Editing an antibody Fv against a predicted nucleotidyltransferase

The starting design was an antibody Fv that sat across the N-terminal helix of its target, a predicted nucleotidyltransferase, and reached a strand near the C-terminus. Every structure and binding effect described here was computed, and none was measured.

Target: MSRIEQLNRELTRIVEVLIKEYQPEKIILFGSLATNQINEWSDIDLIVIKDTDKSFYERLEEVVKLAKPTIGTNIIVYIPKEIEEIKESMFYVEEILKKGKVIYERSKTMA

Starting design: VH: QVQLQESGPGLVKPSQTLSLTCSFSGFPGTYSYAEVGWIRQPSGKGLEWLAYINTVFPAVYNPSLKSRLTISKDTSKNQVSLKITSVTAADTAVYFCARTESFSYAYWGQGTLVTVSS VL: DIQMTQSTSSLSASVGDRVTITCRASQRIDNDLAWYQQKPGKAVKLLIYYASRLQSGVPSRFSGSGSGTDYTLTISSLQQEDFATYFCQQYYTEVRTFGQGTKLEIK

This is the structural model for those sequences.
Amino acid sequence: MSRIEQLNRELTRIVEVLIKEYQPEKIILFGSLATNQINEWSDIDLIVIKDTDKSFYERLEEVVKLAKPTIGTNIIVYIPKEIEEIKESMFYVEEILKKGKVIYERSKTMA
Amino acid sequence: QVQLQESGPGLVKPSQTLSLTCSFSGFPGTYSYAEVGWIRQPSGKGLEWLAYINTVFPAVYNPSLKSRLTISKDTSKNQVSLKITSVTAADTAVYFCARTESFSYAYWGQGTLVTVSS
Amino acid sequence: DIQMTQSTSSLSASVGDRVTITCRASQRIDNDLAWYQQKPGKAVKLLIYYASRLQSGVPSRFSGSGSGTDYTLTISSLQQEDFATYFCQQYYTEVRTFGQGTKLEIK
């Protein structure tokens, strides 16, 4: 199985588990997968936006326990308030807004 | 709940480009990463997989048709499109779109008939 | 490409019969196999995924089995509504392939 196929399978599994069991507001892919610069050492890099009262480390522990990654996976869980604080930062603008791909966004109202 | 619907021209002349659109509804949110594929079935024949796309990895095409196929996705419209260039009578078929859950096509459209005729 | 072979193109059986439909892959596919049902005038329906897992909403009379290159779909007690064509499909490689289909005709 090619590296692209391995990454596709793992990303699909992780995202589906998080949608079902964590119910985030948004999931954003960034890093090499988001820019199609995929190689044997590529990691899965995710921003998860979840409205929660849990601390940064509690959120990370929760999503890692659910995802159980088998490929190198980096997850950052932000709350919406934290996004507002970083939205003009170099990291957010360059890596998330310009290069990132929103792969899931919860609908507040379906038509 | 989840519904897919194909839209196509019905009739296309030989040598023209066949364009198909798949529209989605009924999702609890915008899940743009899900794989969407196109499958066709000539009258009285089996299913032939054509291509799939998601928003992350390169599109994959049936190798025997790859030079004539283009698949694209418009996440803002919840649409996936397929183009087949230089059509012949051999491209006459019912065309289905389908969307995966865990790599199996869990949701299918009803299909749209495309006839290639002079 | 992985070729999927359904050696039987048409099969006749009676209501109540136990029916098996076979599918062979040209190489090992690690149970990355789905079974689909196609009825005239209806959308194609997923029955079985990962070789043996029953899709939600599919009657329990349907089951899948097999490993390696050889896979089967079983209908334990055939019903009138099971008149359809059945396709296997591998998703082990990124190029997906279907079997030729087996048409189940009810006597």

Residues are numbered sequentially along each chain, not by an antibody scheme. In CDR-H1, heavy-chain Thr30 and Ser32 paired backbone to backbone with target strand residues Glu105 and Ile103. In CDR-H2, heavy-chain Val56 and Phe57 covered a hydrophobic patch around target Leu7 and Leu11. CDR-H3 lay against the helix, and the light chain met target Glu5 and Arg9.

1. Light-chain D32L, in CDR-L1, was predicted to be deleterious relative to the starting design. Asp32 had formed a salt bridge with target Arg9, and with leucine the complex could not be modelled reliably. Losing the charge pair was the likely cause.

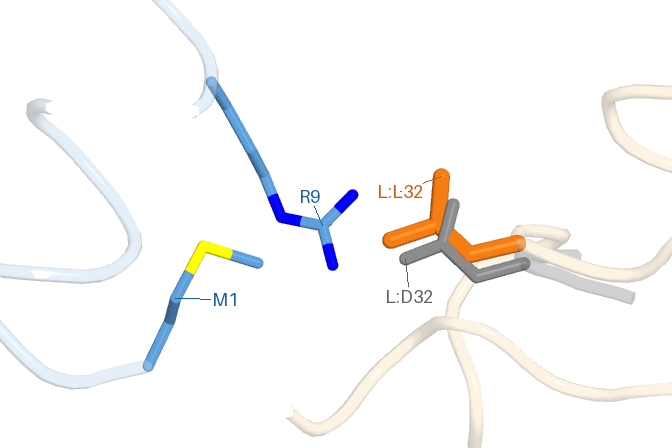
Light-chain D32L with target Met1 and Arg9, showing the old side chain in gray, the new one in orange and target residues in blue. Each close-up shows one of several predicted models, with close polar atoms joined by dashes; the text counts only contacts that most of the models share.

2. Heavy-chain Y31S, in CDR-H1, was predicted to be roughly neutral and was not kept. Tyr31 had rested against target Val15, Glu16, Ile19 and Tyr104, whereas serine only grazed Ile103 and Tyr104. Heavy-chain Tyr33 left target Asn8 and Leu11 and took over the contacts with Val15, Glu16 and Ile19, which may have offset the loss.

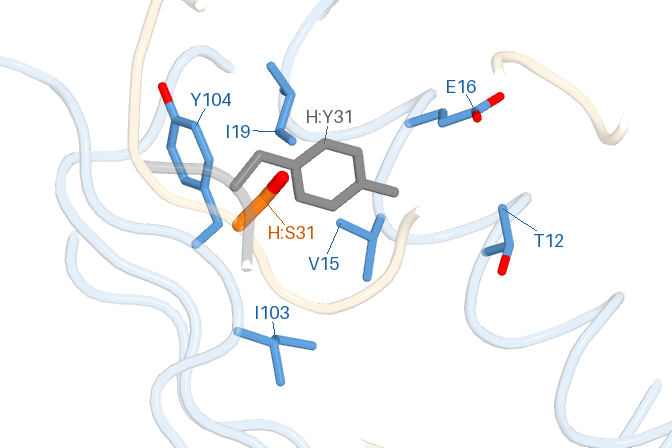
Heavy-chain Y31S with target Val15, Glu16, Ile19, Ile103 and Tyr104.

3. Heavy-chain F57K, in CDR-H2, came out far behind in the prediction. The phenyl ring had nestled among target Ile4, Leu7, Asn8 and Ile38, and the lysine design had no dependable placement. Burying a charge in that largely apolar patch was probably costly.

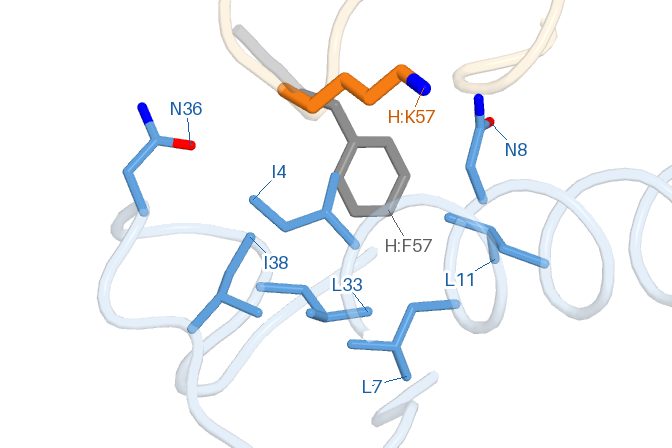
Heavy-chain F57K laid onto the earlier pose, with target Ile4, Leu7, Asn8 and Ile38.

4. Heavy-chain F57M was predicted to be strongly deleterious. Methionine kept the position hydrophobic, yet no convincing complex emerged. The patch therefore seemed to need the breadth and rigidity of the ring as well as its apolar character.

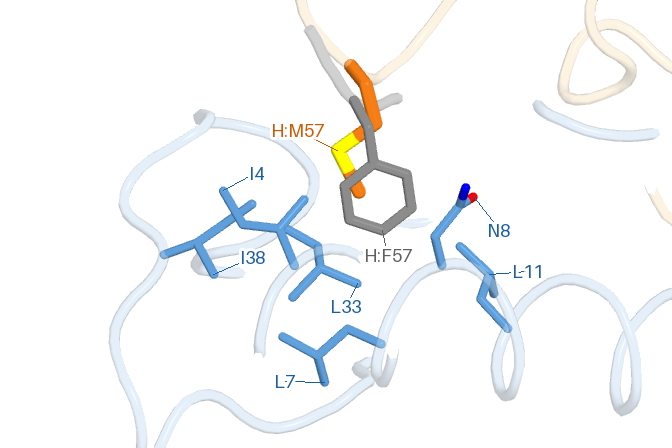
Heavy-chain F57M with target Ile4, Leu7, Asn8 and Ile38.

5. With heavy-chain Y33N, in CDR-H1, the design came out ahead in the prediction and became the best design so far. Tyr33 had hydrogen-bonded to target Asn8 and Thr12 and leaned on Leu11, Thr12 and Ile103. Asparagine kept only the Ile103 contact, and the backbone of heavy-chain Thr55 lost its hydrogen bond to target Lys101. These losses did not explain the gain.

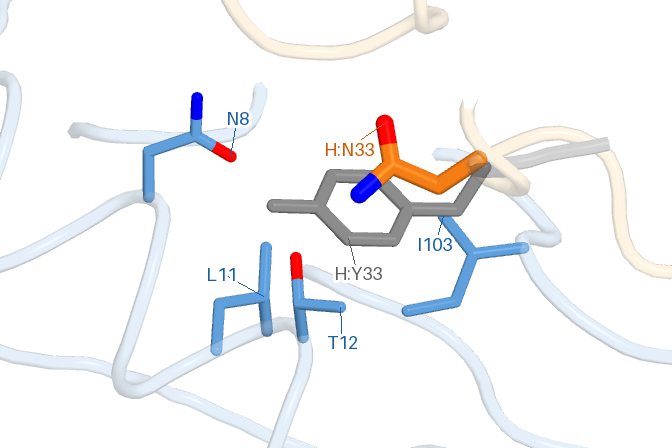
Heavy-chain Y33N with target Asn8, Leu11, Thr12 and Ile103.

6. Heavy-chain S32T, added in CDR-H1 on top of Y33N, fell far behind in the prediction. Ser32 had hydrogen-bonded to the backbone of target Val102 while pairing with Ile103; with threonine, the binding geometry was uncertain. So close to the strand, there may have been no room for another methyl group.

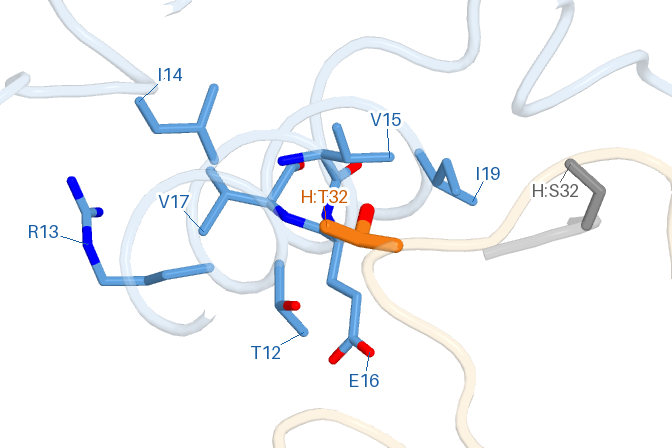
Heavy-chain S32T laid onto the earlier pose, with target Thr12, Val15, Glu16 and Ile19.

7. For heavy-chain G29K, also in CDR-H1, the predicted effect was strongly deleterious. Gly29 had only brushed the target from Tyr104 to Ser107, yet the lysine design could not be placed with confidence. Glycine may have allowed a loop shape or a close approach that a long side chain prevented.

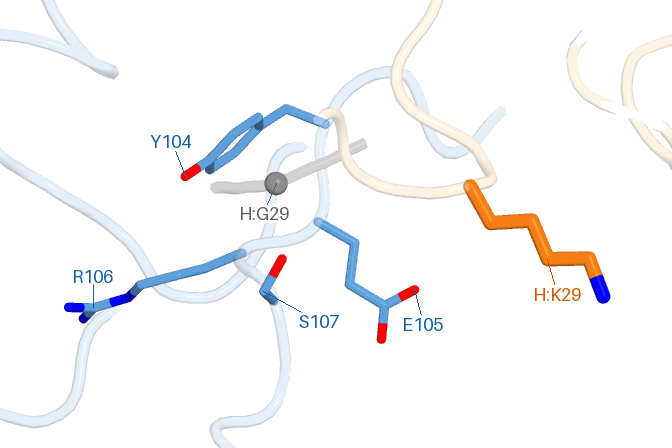
Heavy-chain G29K laid onto the earlier pose, with target Tyr104, Glu105, Arg106 and Ser107.

8. Heavy-chain T30F, next along the loop, came out behind the best design so far in the prediction. Thr30's backbone hydrogen bond with target Glu105 gave way to glancing contact with Tyr104 and Glu105, and heavy-chain Phe103 lost touch with target Arg13. The bulky ring apparently disturbed the strand pairing and offered little in return.

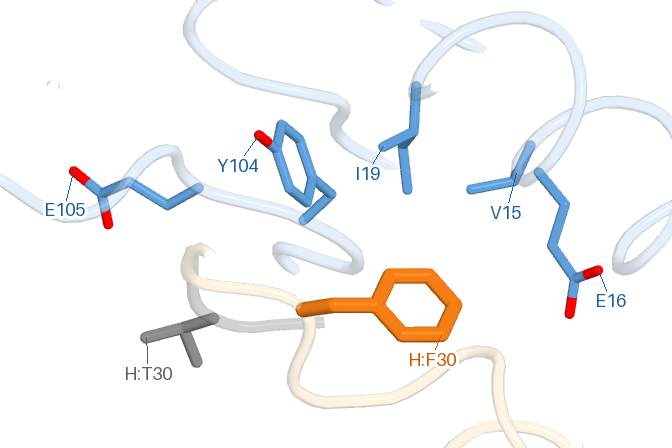
Heavy-chain T30F with target Val15, Glu16, Ile19, Tyr104 and Glu105.

9. Heavy-chain N54L, in CDR-H2, was predicted to be highly deleterious. Asn54 had hydrogen-bonded to target Asn8, and the leucine design yielded no trustworthy model of the complex. Leucine is similar in size but has no polar group, which pointed to the missing bond.

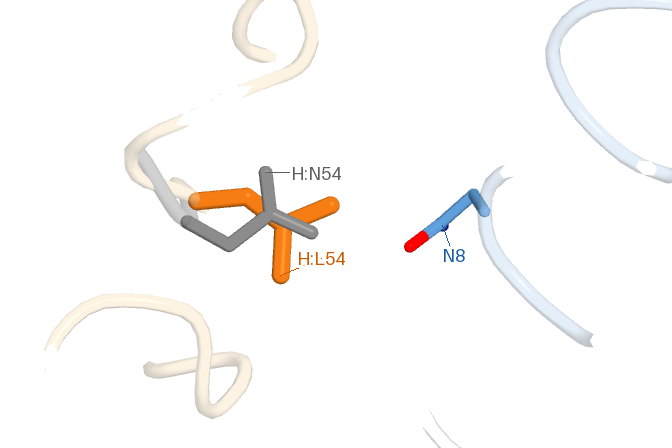
Heavy-chain N54L with target Asn8.

10. The prediction put heavy-chain V56Y, in the same loop, far behind. Valine had fitted against target Leu11, Leu29 and Leu33, while tyrosine left the binding mode unresolved. Its ring was probably too large for this leucine cluster.

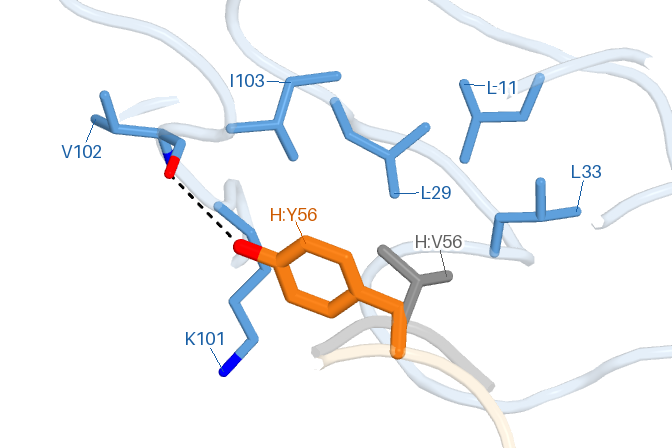
Heavy-chain V56Y with target Leu11, Leu29, Leu33 and Ile103.

11. Light-chain E94D, in CDR-L3, was predicted to be strongly beneficial, and it joined heavy-chain Y33N in the best design so far. Glu94 had lain against target Glu5, close to its like charge. Aspartate did the same, but also made a backbone hydrogen bond to Glu5 that had been present at the start and since lost. The shorter side chain may have eased the backbone's approach, although the two negative charges remained neighbours.

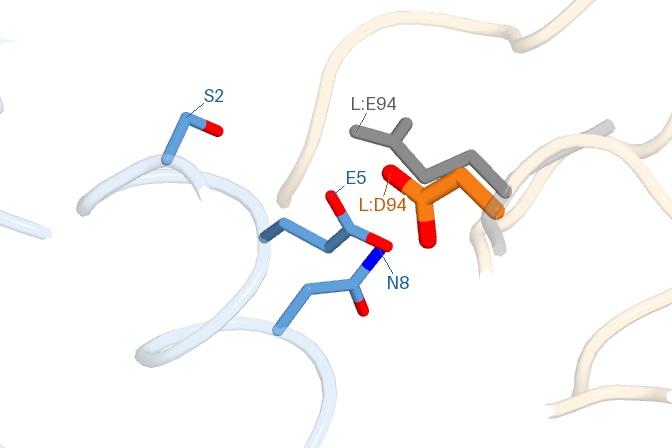
Light-chain E94D with target Ser2, Glu5 and Asn8.

12. Heavy-chain N54H came out far behind that doubly edited design in the prediction. Histidine kept a hydrogen bond to target Asn8 and also pressed against it, but heavy-chain Tyr52 lost its own bond to Asn8. The larger ring may have upset this shared arrangement, and a new hydrogen bond from the backbone of heavy-chain Pro28 to target Ser107 did not compensate.

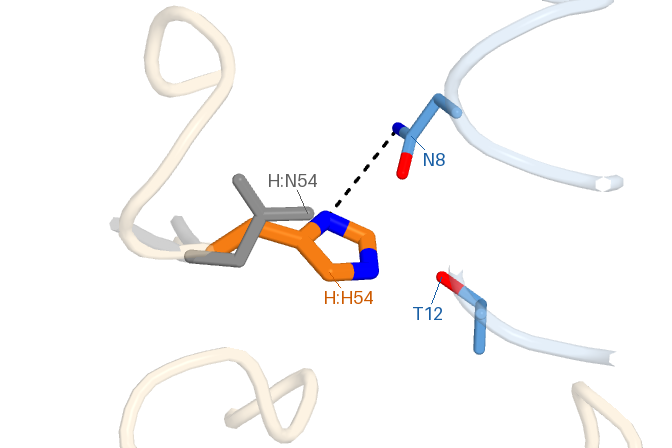
Heavy-chain N54H with target Asn8 and Thr12.

13. Heavy-chain N54D was predicted to be strongly deleterious. Aspartate scarcely reached target Asn8, and heavy-chain Tyr52 again lost its bond there, although heavy-chain Thr55 regained its backbone bond to target Lys101. Taken with leucine and histidine, this suggested that the site suited a small, neutral amide able both to donate and to accept hydrogen bonds.

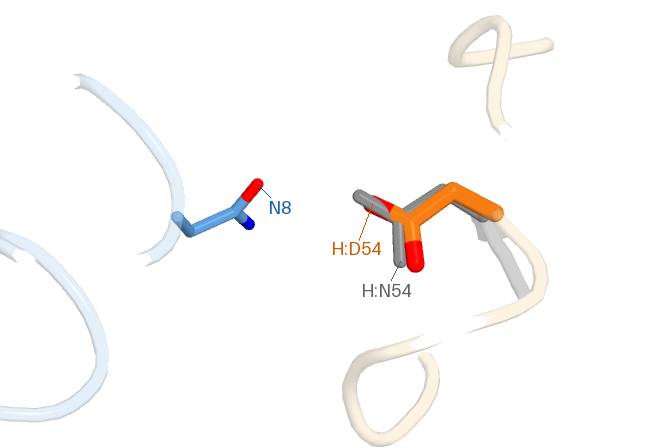
Heavy-chain N54D with target Asn8.

14. With heavy-chain N33L, the design dropped far behind in the prediction. Leucine traded asparagine's contact with target Ile103 for Leu11, Thr12 and Val15. Hydrogen bonds appeared from the backbones of heavy-chain Pro28 and Gly29 to target Ser107, and from heavy-chain Ser102 to target Glu16, while heavy-chain Phe103 parted from target Arg13. Leaving Ile103 or Arg13 may have outweighed the additions.

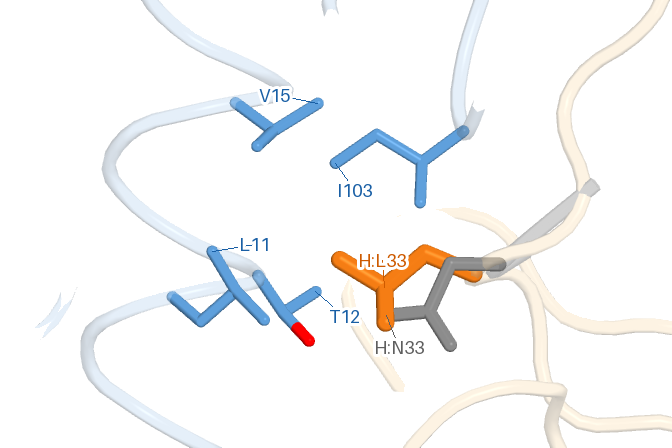
Heavy-chain N33L with target Leu11, Thr12, Val15 and Ile103.

15. Heavy-chain F103H, in CDR-H3, was predicted to be highly deleterious. Phenylalanine had spanned target Arg9, Thr12 and Arg13, whereas histidine reached only Arg9 and Thr12. A smaller, more polar ring was probably a poorer partner for the arginines' aliphatic stems.

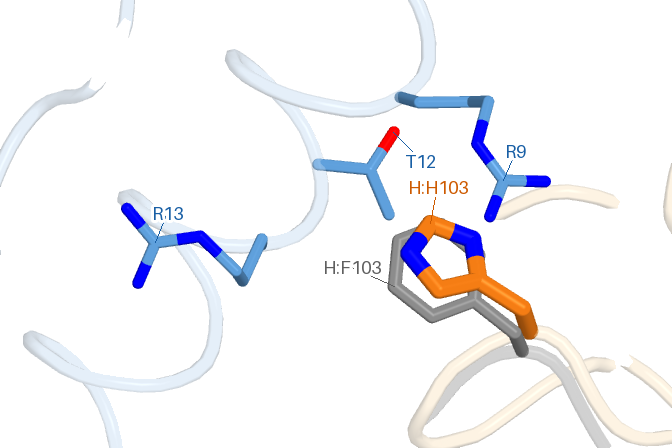
Heavy-chain F103H with target Arg9, Thr12 and Arg13.

16. Light-chain D32T came out far behind in the prediction. Threonine could not reproduce the salt bridge to target Arg9, and no reliable complex was obtained. Since both an apolar and a small polar replacement had fared badly, the negative charge was probably what mattered.

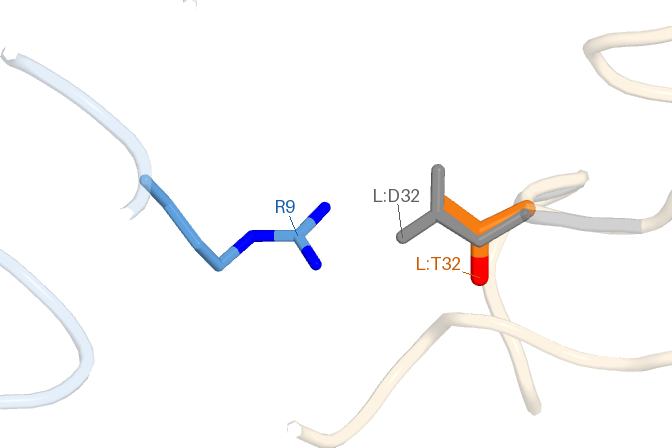
Light-chain D32T laid onto the earlier pose, with target Arg9.

17. Heavy-chain N33F was predicted to be about neutral, so asparagine stayed. Phenylalanine held on to target Ile103 and added Leu11 and Thr12, and heavy-chain Thr55 recovered its backbone bond to target Lys101. Keeping Ile103 may have set it apart from leucine. That could not be the whole explanation, because tyrosine had also touched Ile103 and had trailed asparagine.

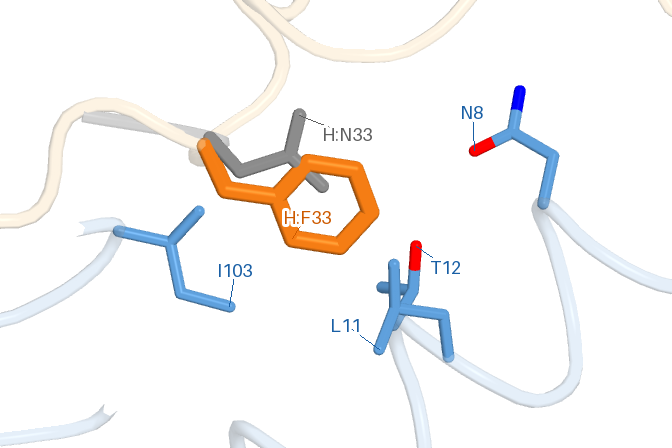
Heavy-chain N33F with target Asn8, Leu11, Thr12 and Ile103.

The best design overall was design 11, carrying heavy-chain Y33N and light-chain E94D. It came out far ahead of the start in the prediction, and its interface was modelled with confidence.

Final design: VH: QVQLQESGPGLVKPSQTLSLTCSFSGFPGTYSNAEVGWIRQPSGKGLEWLAYINTVFPAVYNPSLKSRLTISKDTSKNQVSLKITSVTAADTAVYFCARTESFSYAYWGQGTLVTVSS VL: DIQMTQSTSSLSASVGDRVTITCRASQRIDNDLAWYQQKPGKAVKLLIYYASRLQSGVPSRFSGSGSGTDYTLTISSLQQEDFATYFCQQYYTDVRTFGQGTKLEIK

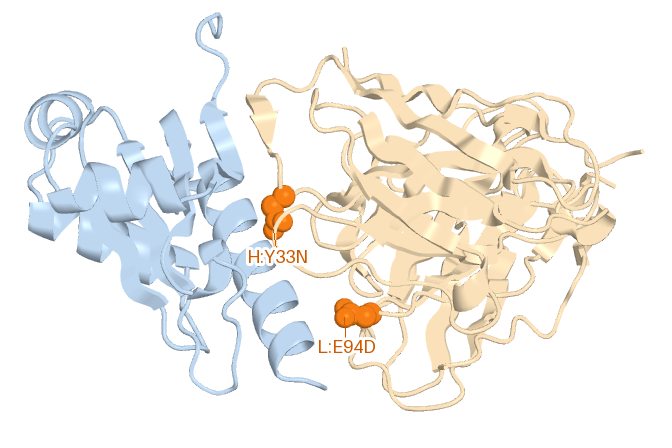
The whole final complex, with the target in pale blue, the binder in pale orange and the side chains of heavy-chain Y33N and light-chain E94D as orange spheres.

Against this target, the predictions favored closely fitted hydrophobic side chains: heavy-chain Phe57 in the patch around target Ile4, Leu7 and Ile38, a compact heavy-chain Val56 on the leucine cluster, and heavy-chain Phe103 across target Arg9, Thr12 and Arg13. Among polar contacts, they favored the neutral amide of heavy-chain Asn54 sharing target Asn8 with heavy-chain Tyr52, the charge of light-chain Asp32 facing target Arg9, and the shorter acid, light-chain Asp94, beside target Glu5.

In CDR-H1, they favored keeping heavy-chain Gly29, Thr30 and Ser32 along the target strand. Heavy-chain position 31 tolerated serine, at least while Tyr33 could stand in, and position 33 did best with asparagine or phenylalanine and poorly with leucine. The changes to avoid were added bulk at heavy-chain positions 29, 30, 32 and 56, replacement of Phe57, Phe103 or Asn54 in that chain, and removal of the acid opposite target Arg9. Extra contacts alone were no guide to better predicted binding.